Client: My target is a DUF6883 domain-containing protein from Thermus, possibly just one domain of it, and my binder is an antibody Fv.

Target: MALGFSPEAPEALEEALLRHTEEAEEVARRPGFLGQGLVLVLRGPLRGPRREVLLQSVWYLEEEGAAARLVTAYPWRGR

Starting design: VH: DVQLQESGPGLVKPSQSLSLTCTVTGYSITREGLYNWIRQFPGNKLEWMGYIDYDDILIYNPSLKSRISITRDTSKNQFFLQLNSVTTEDTATYYCAIVISSTLYWGQGTLVTVSA VL: DIVLTQSPTIMSVSPGEKVTLTCSASSSISTNSLYWYQQKPGSSPKVWIYSASKLASGVPARFSGSGSGTSYSLTISSMEAEDAASYFCLQDANYLPTFGGGTKLELK

In silico complex, binder last:
Amino acid sequence: MALGFSPEAPEALEEALLRHTEEAEEVARRPGFLGQGLVLVLRGPLRGPRREVLLQSVWYLEEEGAAARLVTAYPWRGR
Amino acid sequence: DVQLQESGPGLVKPSQSLSLTCTVTGYSITREGLYNWIRQFPGNKLEWMGYIDYDDILIYNPSLKSRISITRDTSKNQFFLQLNSVTTEDTATYYCAIVISSTLYWGQGTLVTVSA
Amino acid sequence: DIVLTQSPTIMSVSPGEKVTLTCSASSSISTNSLYWYQQKPGSSPKVWIYSASKLASGVPARFSGSGSGTSYSLTISSMEAEDAASYFCLQDANYLPTFGGGTKLELK
Repeated sequence: MALGFSPEAPEALEEALLRHTEEAEEVARRPGFLGQGLVLVLRGPLRGPRREVLLQSVWYLEEEGAAARLVTAYPWRGR
Repeated sequence: DVQLQESGPGLVKPSQSLSLTCTVTGYSITREGLYNWIRQFPGNKLEWMGYIDYDDILIYNPSLKSRISITRDTSKNQFFLQLNSVTTEDTATYYCAIVISSTLYWGQGTLVTVSA
Repeated sequence: DIVLTQSPTIMSVSPGEKVTLTCSASSSISTNSLYWYQQKPGSSPKVWIYSASKLASGVPARFSGSGSGTSYSLTISSMEAEDAASYFCLQDANYLPTFGGGTKLELK
């Protein structure tokens, strides 16, 4: 909750994540676990009501062009 | 020929943290690959726990996400598992495993018992 | 999660008999995403079949794999003593790989 998002109002987080995907840089693209599907890694700002953080987000697609599903995301500190 | 060896305490008390090391020989963990932990419960059920990749990209099993941490030390060619707040349900044989070119290579496994 | 179900948990088979082990998926998966592993006591699992039907290197020709969608099988045409082991299916059709519960195959 350091960014100000509420679990009772998930739409704000969803919109912030969508904006993150629009602004973020693709920093990695690789096959899934044993070669199936695609894993995309994005890095860019996630803007919360109180502040923003540099976010690395990991997405899964069943194939090129498919809808992406969020796998995980965490603050990126570099290095 | 890649070789993987798990090490760490075989007995852990409930509510403590389980910490394991995978020592890798024959392959640099800075190279392309996925560096995984997999565990096998009594009764043979296998569970994939998560991985760290060669660029420090992390994916965890959602059932463990609040408790699991996978890290690495490239200077020692090792990667690590930490599982917090363990219970007797975490008693299992823990394997480290590496995916290289869509092939999964397994370590030898180490039994960790969680008991009072 | 894609849940893989294997039944029975234990199967006892006489030498020379045909063996069929099954793996059912909770949702449809690609055959490319289905694997079988063999594990003997005291050893780690070894890939036995990949892409549902392709034998891993060194696997005897008496083994075969088949299936599609939600239903997959591993078949041994004639049971040998060395085939006594536990067999697990694995899927990697999404970001969360999962294993079946395994079938322990015993020699009667």

How does it sit?

Consultant: Every structure and outcome here is a computer prediction, with nothing measured. I number the heavy chain (HC) and light chain (LC) sequentially, not by an antibody scheme.

Target loop residue F33 lies among HC L34, W48, Y51 and V99 and LC D92 and P97. HC D53 and D55 form salt bridges with target R30. On the target's strands, HC I57 meets V41, HC I59 meets V58 and V71, and LC Y95 meets Y60 and V71.

Client: What does a first step of HC L34K+V99G do?

Consultant: It ranks about level, so the start remains the running best. HC K34 still touches target F33 and adds hydrogen bonds to the P31 and G32 backbone, while glycine gives up valine's packing against F33 and L34. Gains and losses may cancel.

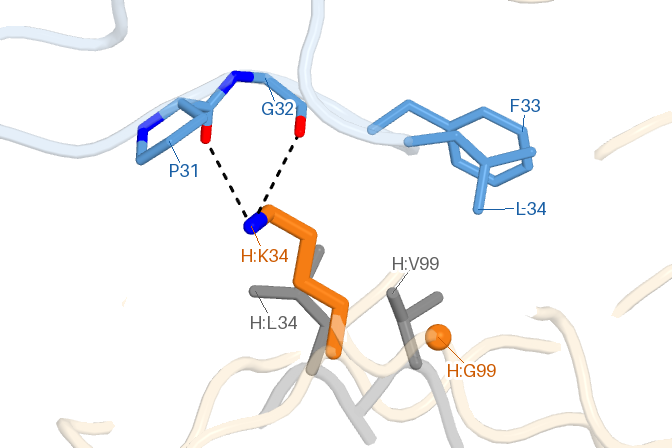
HC L34K+V99G beside target P31, G32, F33 and L34, with old side chains gray, new ones orange and the target blue. Dashes in these pictures mark polar contacts in a single prediction; the text counts only contacts that most of the models share.

Client: And LC S33Y+Y95D+P97I?

Consultant: The modelled interface improves, making this the running best. LC Y33 reaches target Q36 and Y60, hydrogen-bonding to Y60, where serine only grazed Q36. LC D95 trades an aromatic ring for a salt bridge to R30 and a hydrogen bond to the F33 backbone. LC I97 keeps proline's F33 contact. R30 also gains a hydrogen bond from HC Y51 and loses its bonds to HC Y54 and D55. The new polar pairings plausibly help, though no edit is isolated.

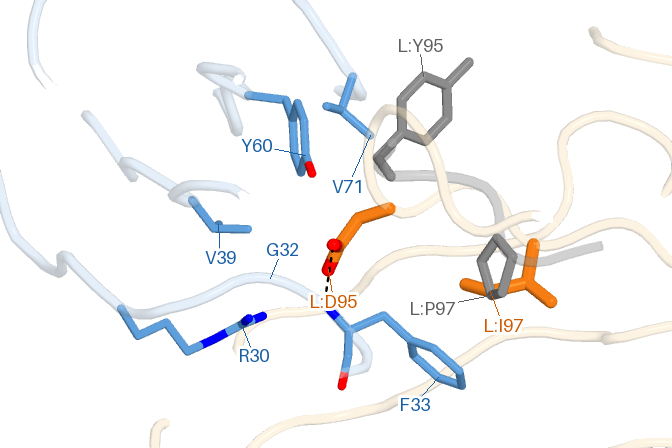
LC Y95D+P97I near target R30, F33, Y60 and V71.

Client: From there, HC D53N+L58V?

Consultant: It ranks far worse, with no reliable placement on the target. HC D53 forms a salt bridge with R30, which neutral asparagine cannot, and HC L58 lies against Y74, which valine may be too short to reach. Either could matter.

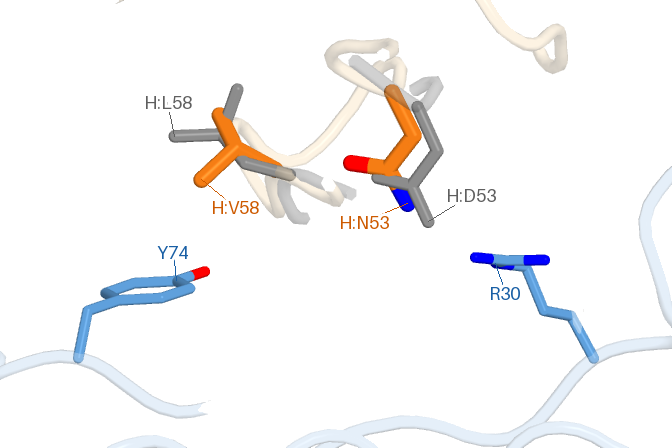
HC D53N+L58V near target R30 and Y74.

Client: What about LC N94W+D95G?

Consultant: That is predicted to destabilize the complex greatly. Tryptophan meets target R69 instead of Y60, and glycine forfeits the bonds to R30 and the F33 backbone. HC Y51 loses R30 too. HC D55 regains its salt bridge, apparently without compensating.

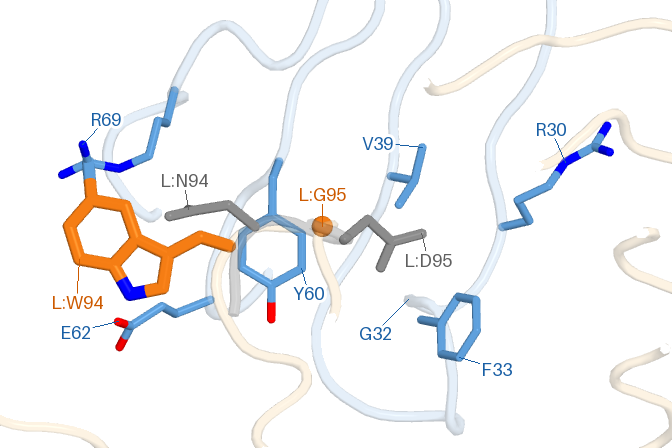
LC N94W+D95G near target R30, F33, Y60 and R69.

Client: Suppose the step is LC N32D+Y33F.

Consultant: It scores far below the running best. LC D32 gains a backbone hydrogen bond to target Q36. Phenylalanine still contacts Q36 and Y60, and reaches E62, but has no hydroxyl to bond with Y60. That loss may count, as may placing an acid near E62.

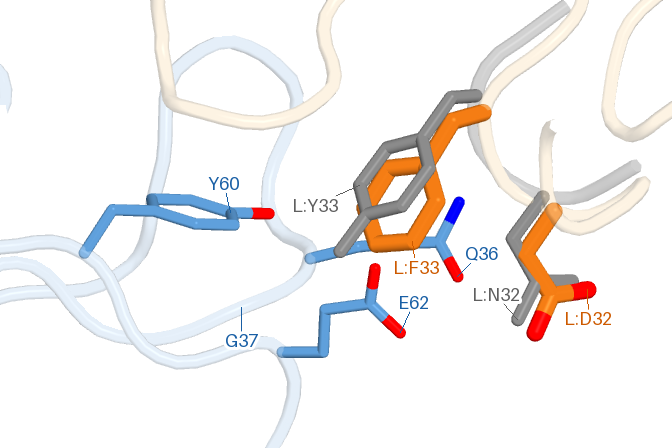
LC N32D+Y33F beside target Q36, Y60 and E62.

Client: How does LC L90I+D95M fare?

Consultant: It ranks far worse, and the pose becomes uncertain. LC L90 only brushes target L34, so I suspect the methionine, which cannot replace aspartate's charge pairing with R30.

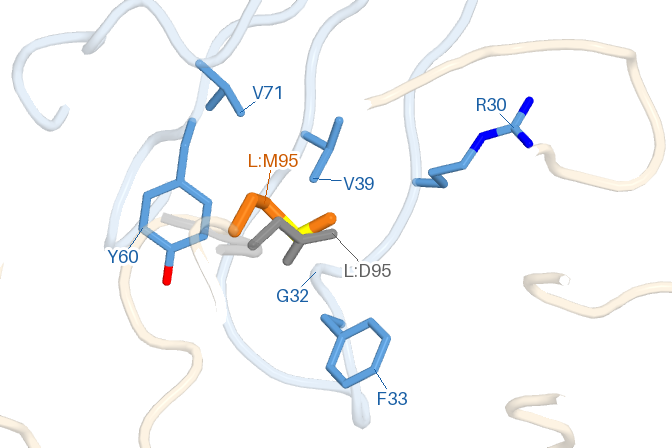
LC D95M near target R30, F33 and Y60.

Client: And HC Y51R with LC Y35L+I97K?

Consultant: The modelled interface deteriorates sharply, leaving no dependable pose. In the running best, HC Y51 bonds to target R30 and joins LC I97 against F33, while LC Y35 covers L34. Positive charges probably suit neither a phenyl ring nor a neighbouring arginine.

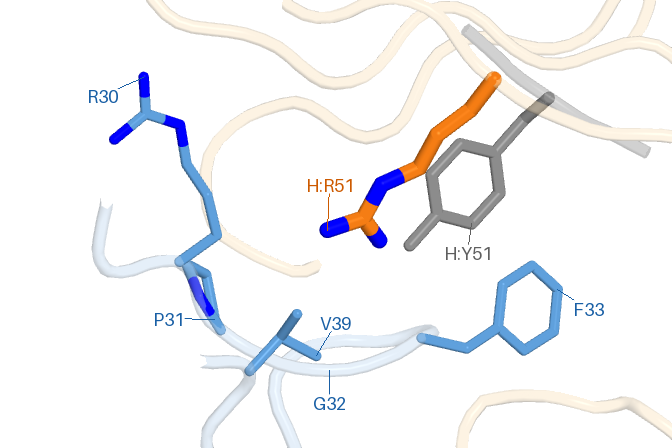
HC Y51R near target R30, G32 and F33.

Client: Next, HC Y54D with LC Y33R+L96Y?

Consultant: This scores far below the running best. LC R33 hydrogen-bonds to target Y60 and forms a salt bridge with E62, but lacks tyrosine's packing against Y60. HC position 54 loses R30, LC position 96 loses V71, and LC D95 slips off G32 and F33. The new salt bridge seems insufficient to offset the lost packing.

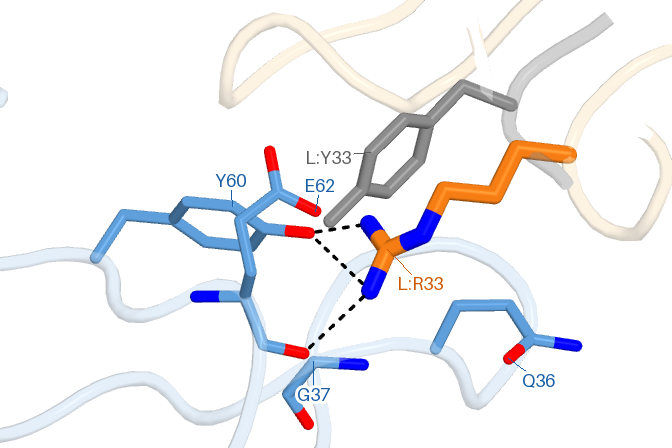
LC Y33R beside target Q36, Y60 and E62.

Client: What of HC L34F+Y54T with LC Y33P?

Consultant: It ranks far worse, without a trustworthy pose. The edits remove the tyrosines lying against target R30 and Y60 and add bulk beside F33. Proline may also distort its loop, but I cannot separate these effects.

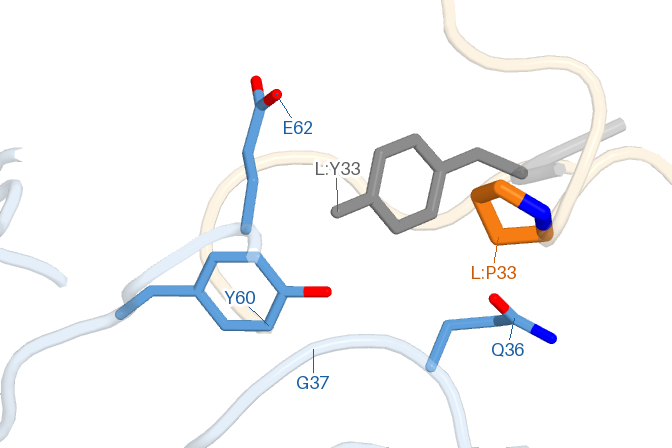
LC Y33P, overlaid on the earlier design's pose, near target Q36, Y60 and E62.

Client: Then HC N36W+I59V with LC S51W?

Consultant: They are predicted to destabilize the complex severely, and its arrangement is unresolved. HC N36 already touches target F33, so tryptophan may crowd it, while valine shortens HC I59's reach toward V58 and V71. LC S51 has no lasting target contact to lose.

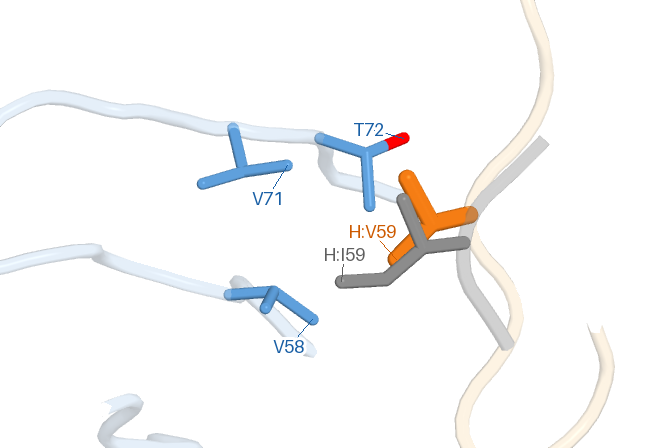
HC I59V near target V58, V71 and T72.

Client: How about HC L34I+L58I+S102Y?

Consultant: The modelled interface deteriorates greatly. HC I34 keeps target F33. HC I58 retains the backbone hydrogen bond to Y74 but loses the packing. HC Y102 touches target L34 and G35, yet drops serine's hydrogen bond to the L34 backbone. Both losses are plausible causes.

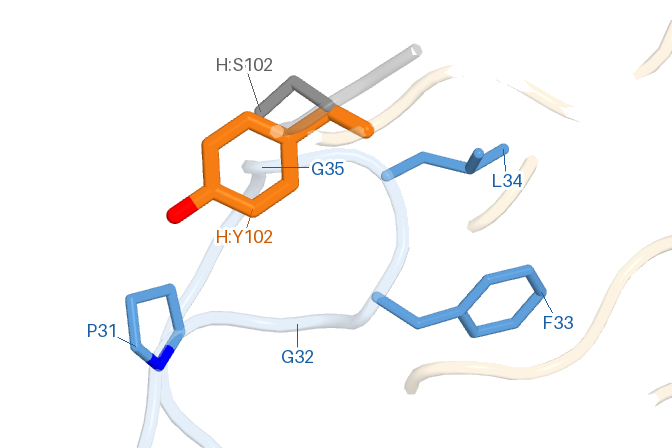
HC S102Y beside target F33, L34 and G35.

Client: And HC L58K with LC D95S?

Consultant: That ranks far worse, and no pose is convincing. Lysine brings charge to leucine's place against target Y74. Serine can hydrogen-bond but cannot form a salt bridge with R30, again suggesting that LC position 95 needs its acid.

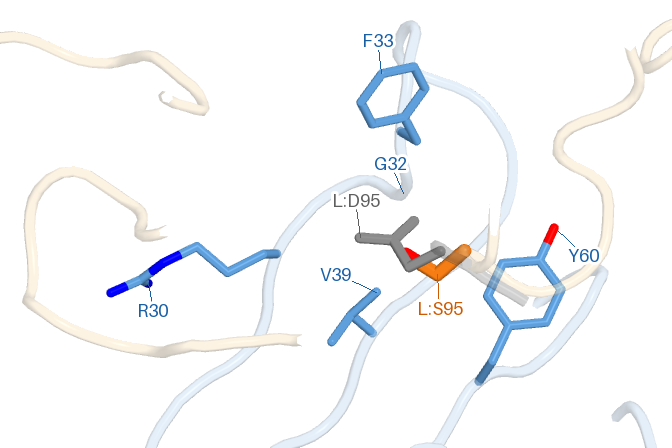
LC D95S near target R30, F33 and Y60.

Client: What happens with HC D56E and LC Y33M?

Consultant: It scores far below the running best. HC E56 gains a salt bridge to target R79, where aspartate merely skimmed Y74. Methionine keeps contact with Q36 and Y60 but loses the Y60 hydrogen bond, and LC D95 leaves Y60. Taken with the other replacements, this suggests LC Y33 contributes both ring and hydroxyl.

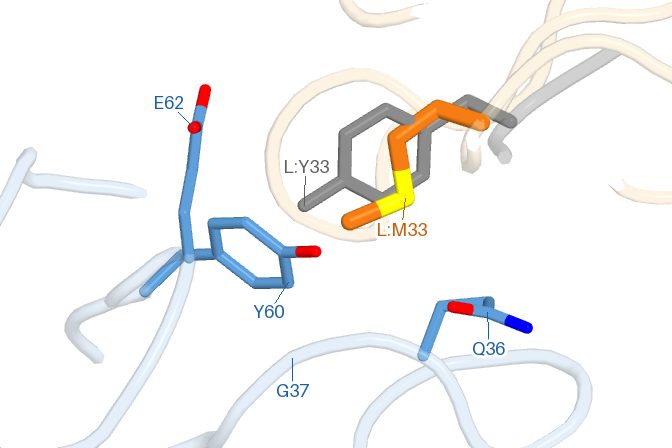
LC Y33M beside target Q36, Y60 and E62.

Client: What about HC S101D with LC N94M?

Consultant: The pair is predicted to stabilize the complex and becomes the running best. Methionine keeps asparagine's contact with target Y60 and extends to R69, perhaps because its long, flexible chain can span both. HC position 101 has no consistent target contact before or after, so the contacts point to methionine without isolating it.

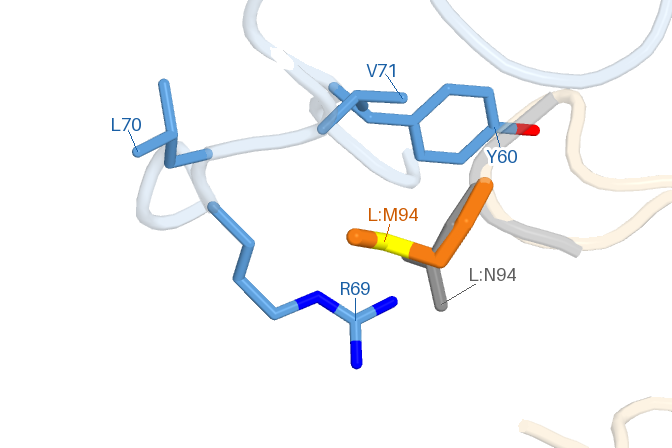
LC N94M near target Y60, R69 and V71.

Client: Building on that, HC L58F with LC D92S?

Consultant: It ranks better, and both edits carry forward. HC F58 keeps the backbone hydrogen bond and packing with target Y74, and LC S92 still touches F33. An aromatic partner for Y74 or less charge beside F33 might help, but the nearly unchanged contacts do not explain the gain.

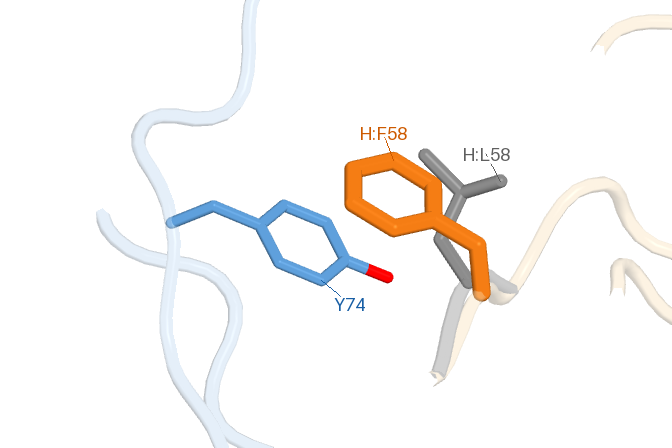
HC L58F beside target Y74.

Client: And HC Y51F with LC D95L?

Consultant: The modelled interface deteriorates steeply. Both new residues contact target F33, and leucine adds V39 and V71, but both lose the bonds to R30, and leucine also loses the F33 backbone bond. HC Y54 and D55 bond to R30 instead. Extra hydrophobic contact appears a poor substitute for this polar network.

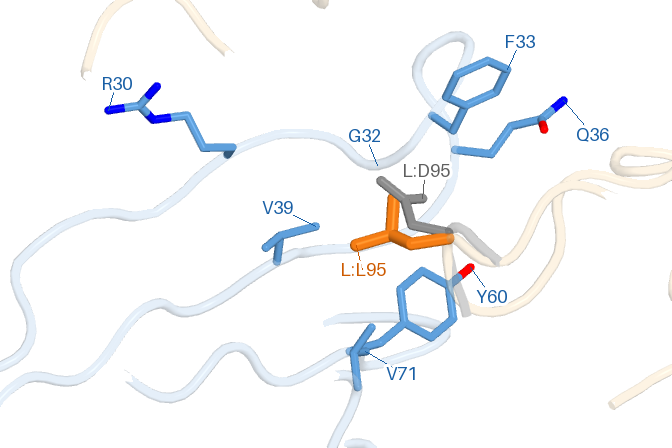
LC D95L near target R30, F33, V39 and V71.

Client: How does HC T103I with LC N32G+M94G do?

Consultant: It scores below the running best. HC position 103 only grazes target L34 either way. The glycines give up LC N32's hydrogen bond to Q36 and LC M94's packing against Y60 and R69, which probably explains the decline.

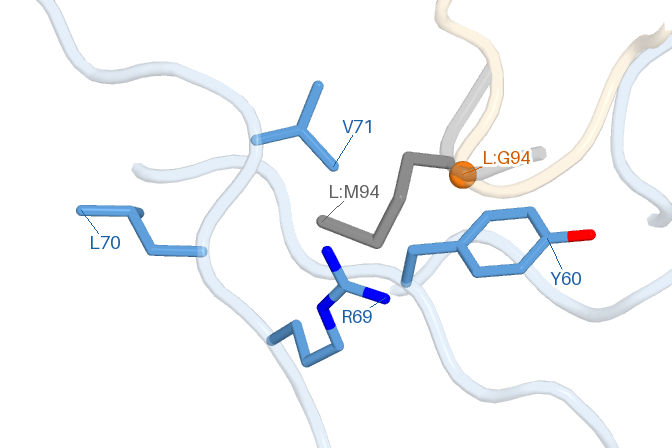
LC M94G near target Y60, R69 and V71.

Client: Which design is best overall?

Consultant: The one carrying HC L58F+S101D and LC S33Y+D92S+N94M+Y95D+P97I. It ranks far better than the start, with a confidently predicted interface in which HC D101 also makes a backbone hydrogen bond with target G35.

Final design: VH: DVQLQESGPGLVKPSQSLSLTCTVTGYSITREGLYNWIRQFPGNKLEWMGYIDYDDIFIYNPSLKSRISITRDTSKNQFFLQLNSVTTEDTATYYCAIVIDSTLYWGQGTLVTVSA VL: DIVLTQSPTIMSVSPGEKVTLTCSASSSISTNYLYWYQQKPGSSPKVWIYSASKLASGVPARFSGSGSGTSYSLTISSMEAEDAASYFCLQSAMDLITFGGGTKLELK

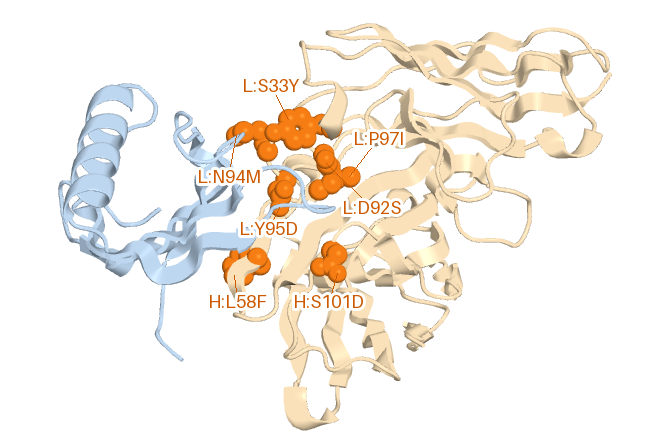
The whole final complex, with the target pale blue, the binder pale orange and side chains that differ from the start as orange spheres.

Client: So what does this target want from a binder?

Consultant: The predictions favor acids at HC 53 and LC 95 and tyrosine at HC 51, all engaging target R30. They favor a largely hydrophobic surround for target F33 and L34, including HC L34 and V99 and LC Y35 and I97, with HC S102 bonding to the loop's backbone. Around target Y60, they favor tyrosine at LC 33 and methionine at LC 94. Phenylalanine at HC 58 suits Y74, and aliphatic residues at HC 57 and 59 and LC 96 cover the strand valines.

The edits come in groups, so these preferences are inferences. Still, the predictions argue against removing either acid, replacing LC Y33, crowding F33, or giving up central packing and hydrogen bonds for outlying salt bridges to E62 or R79.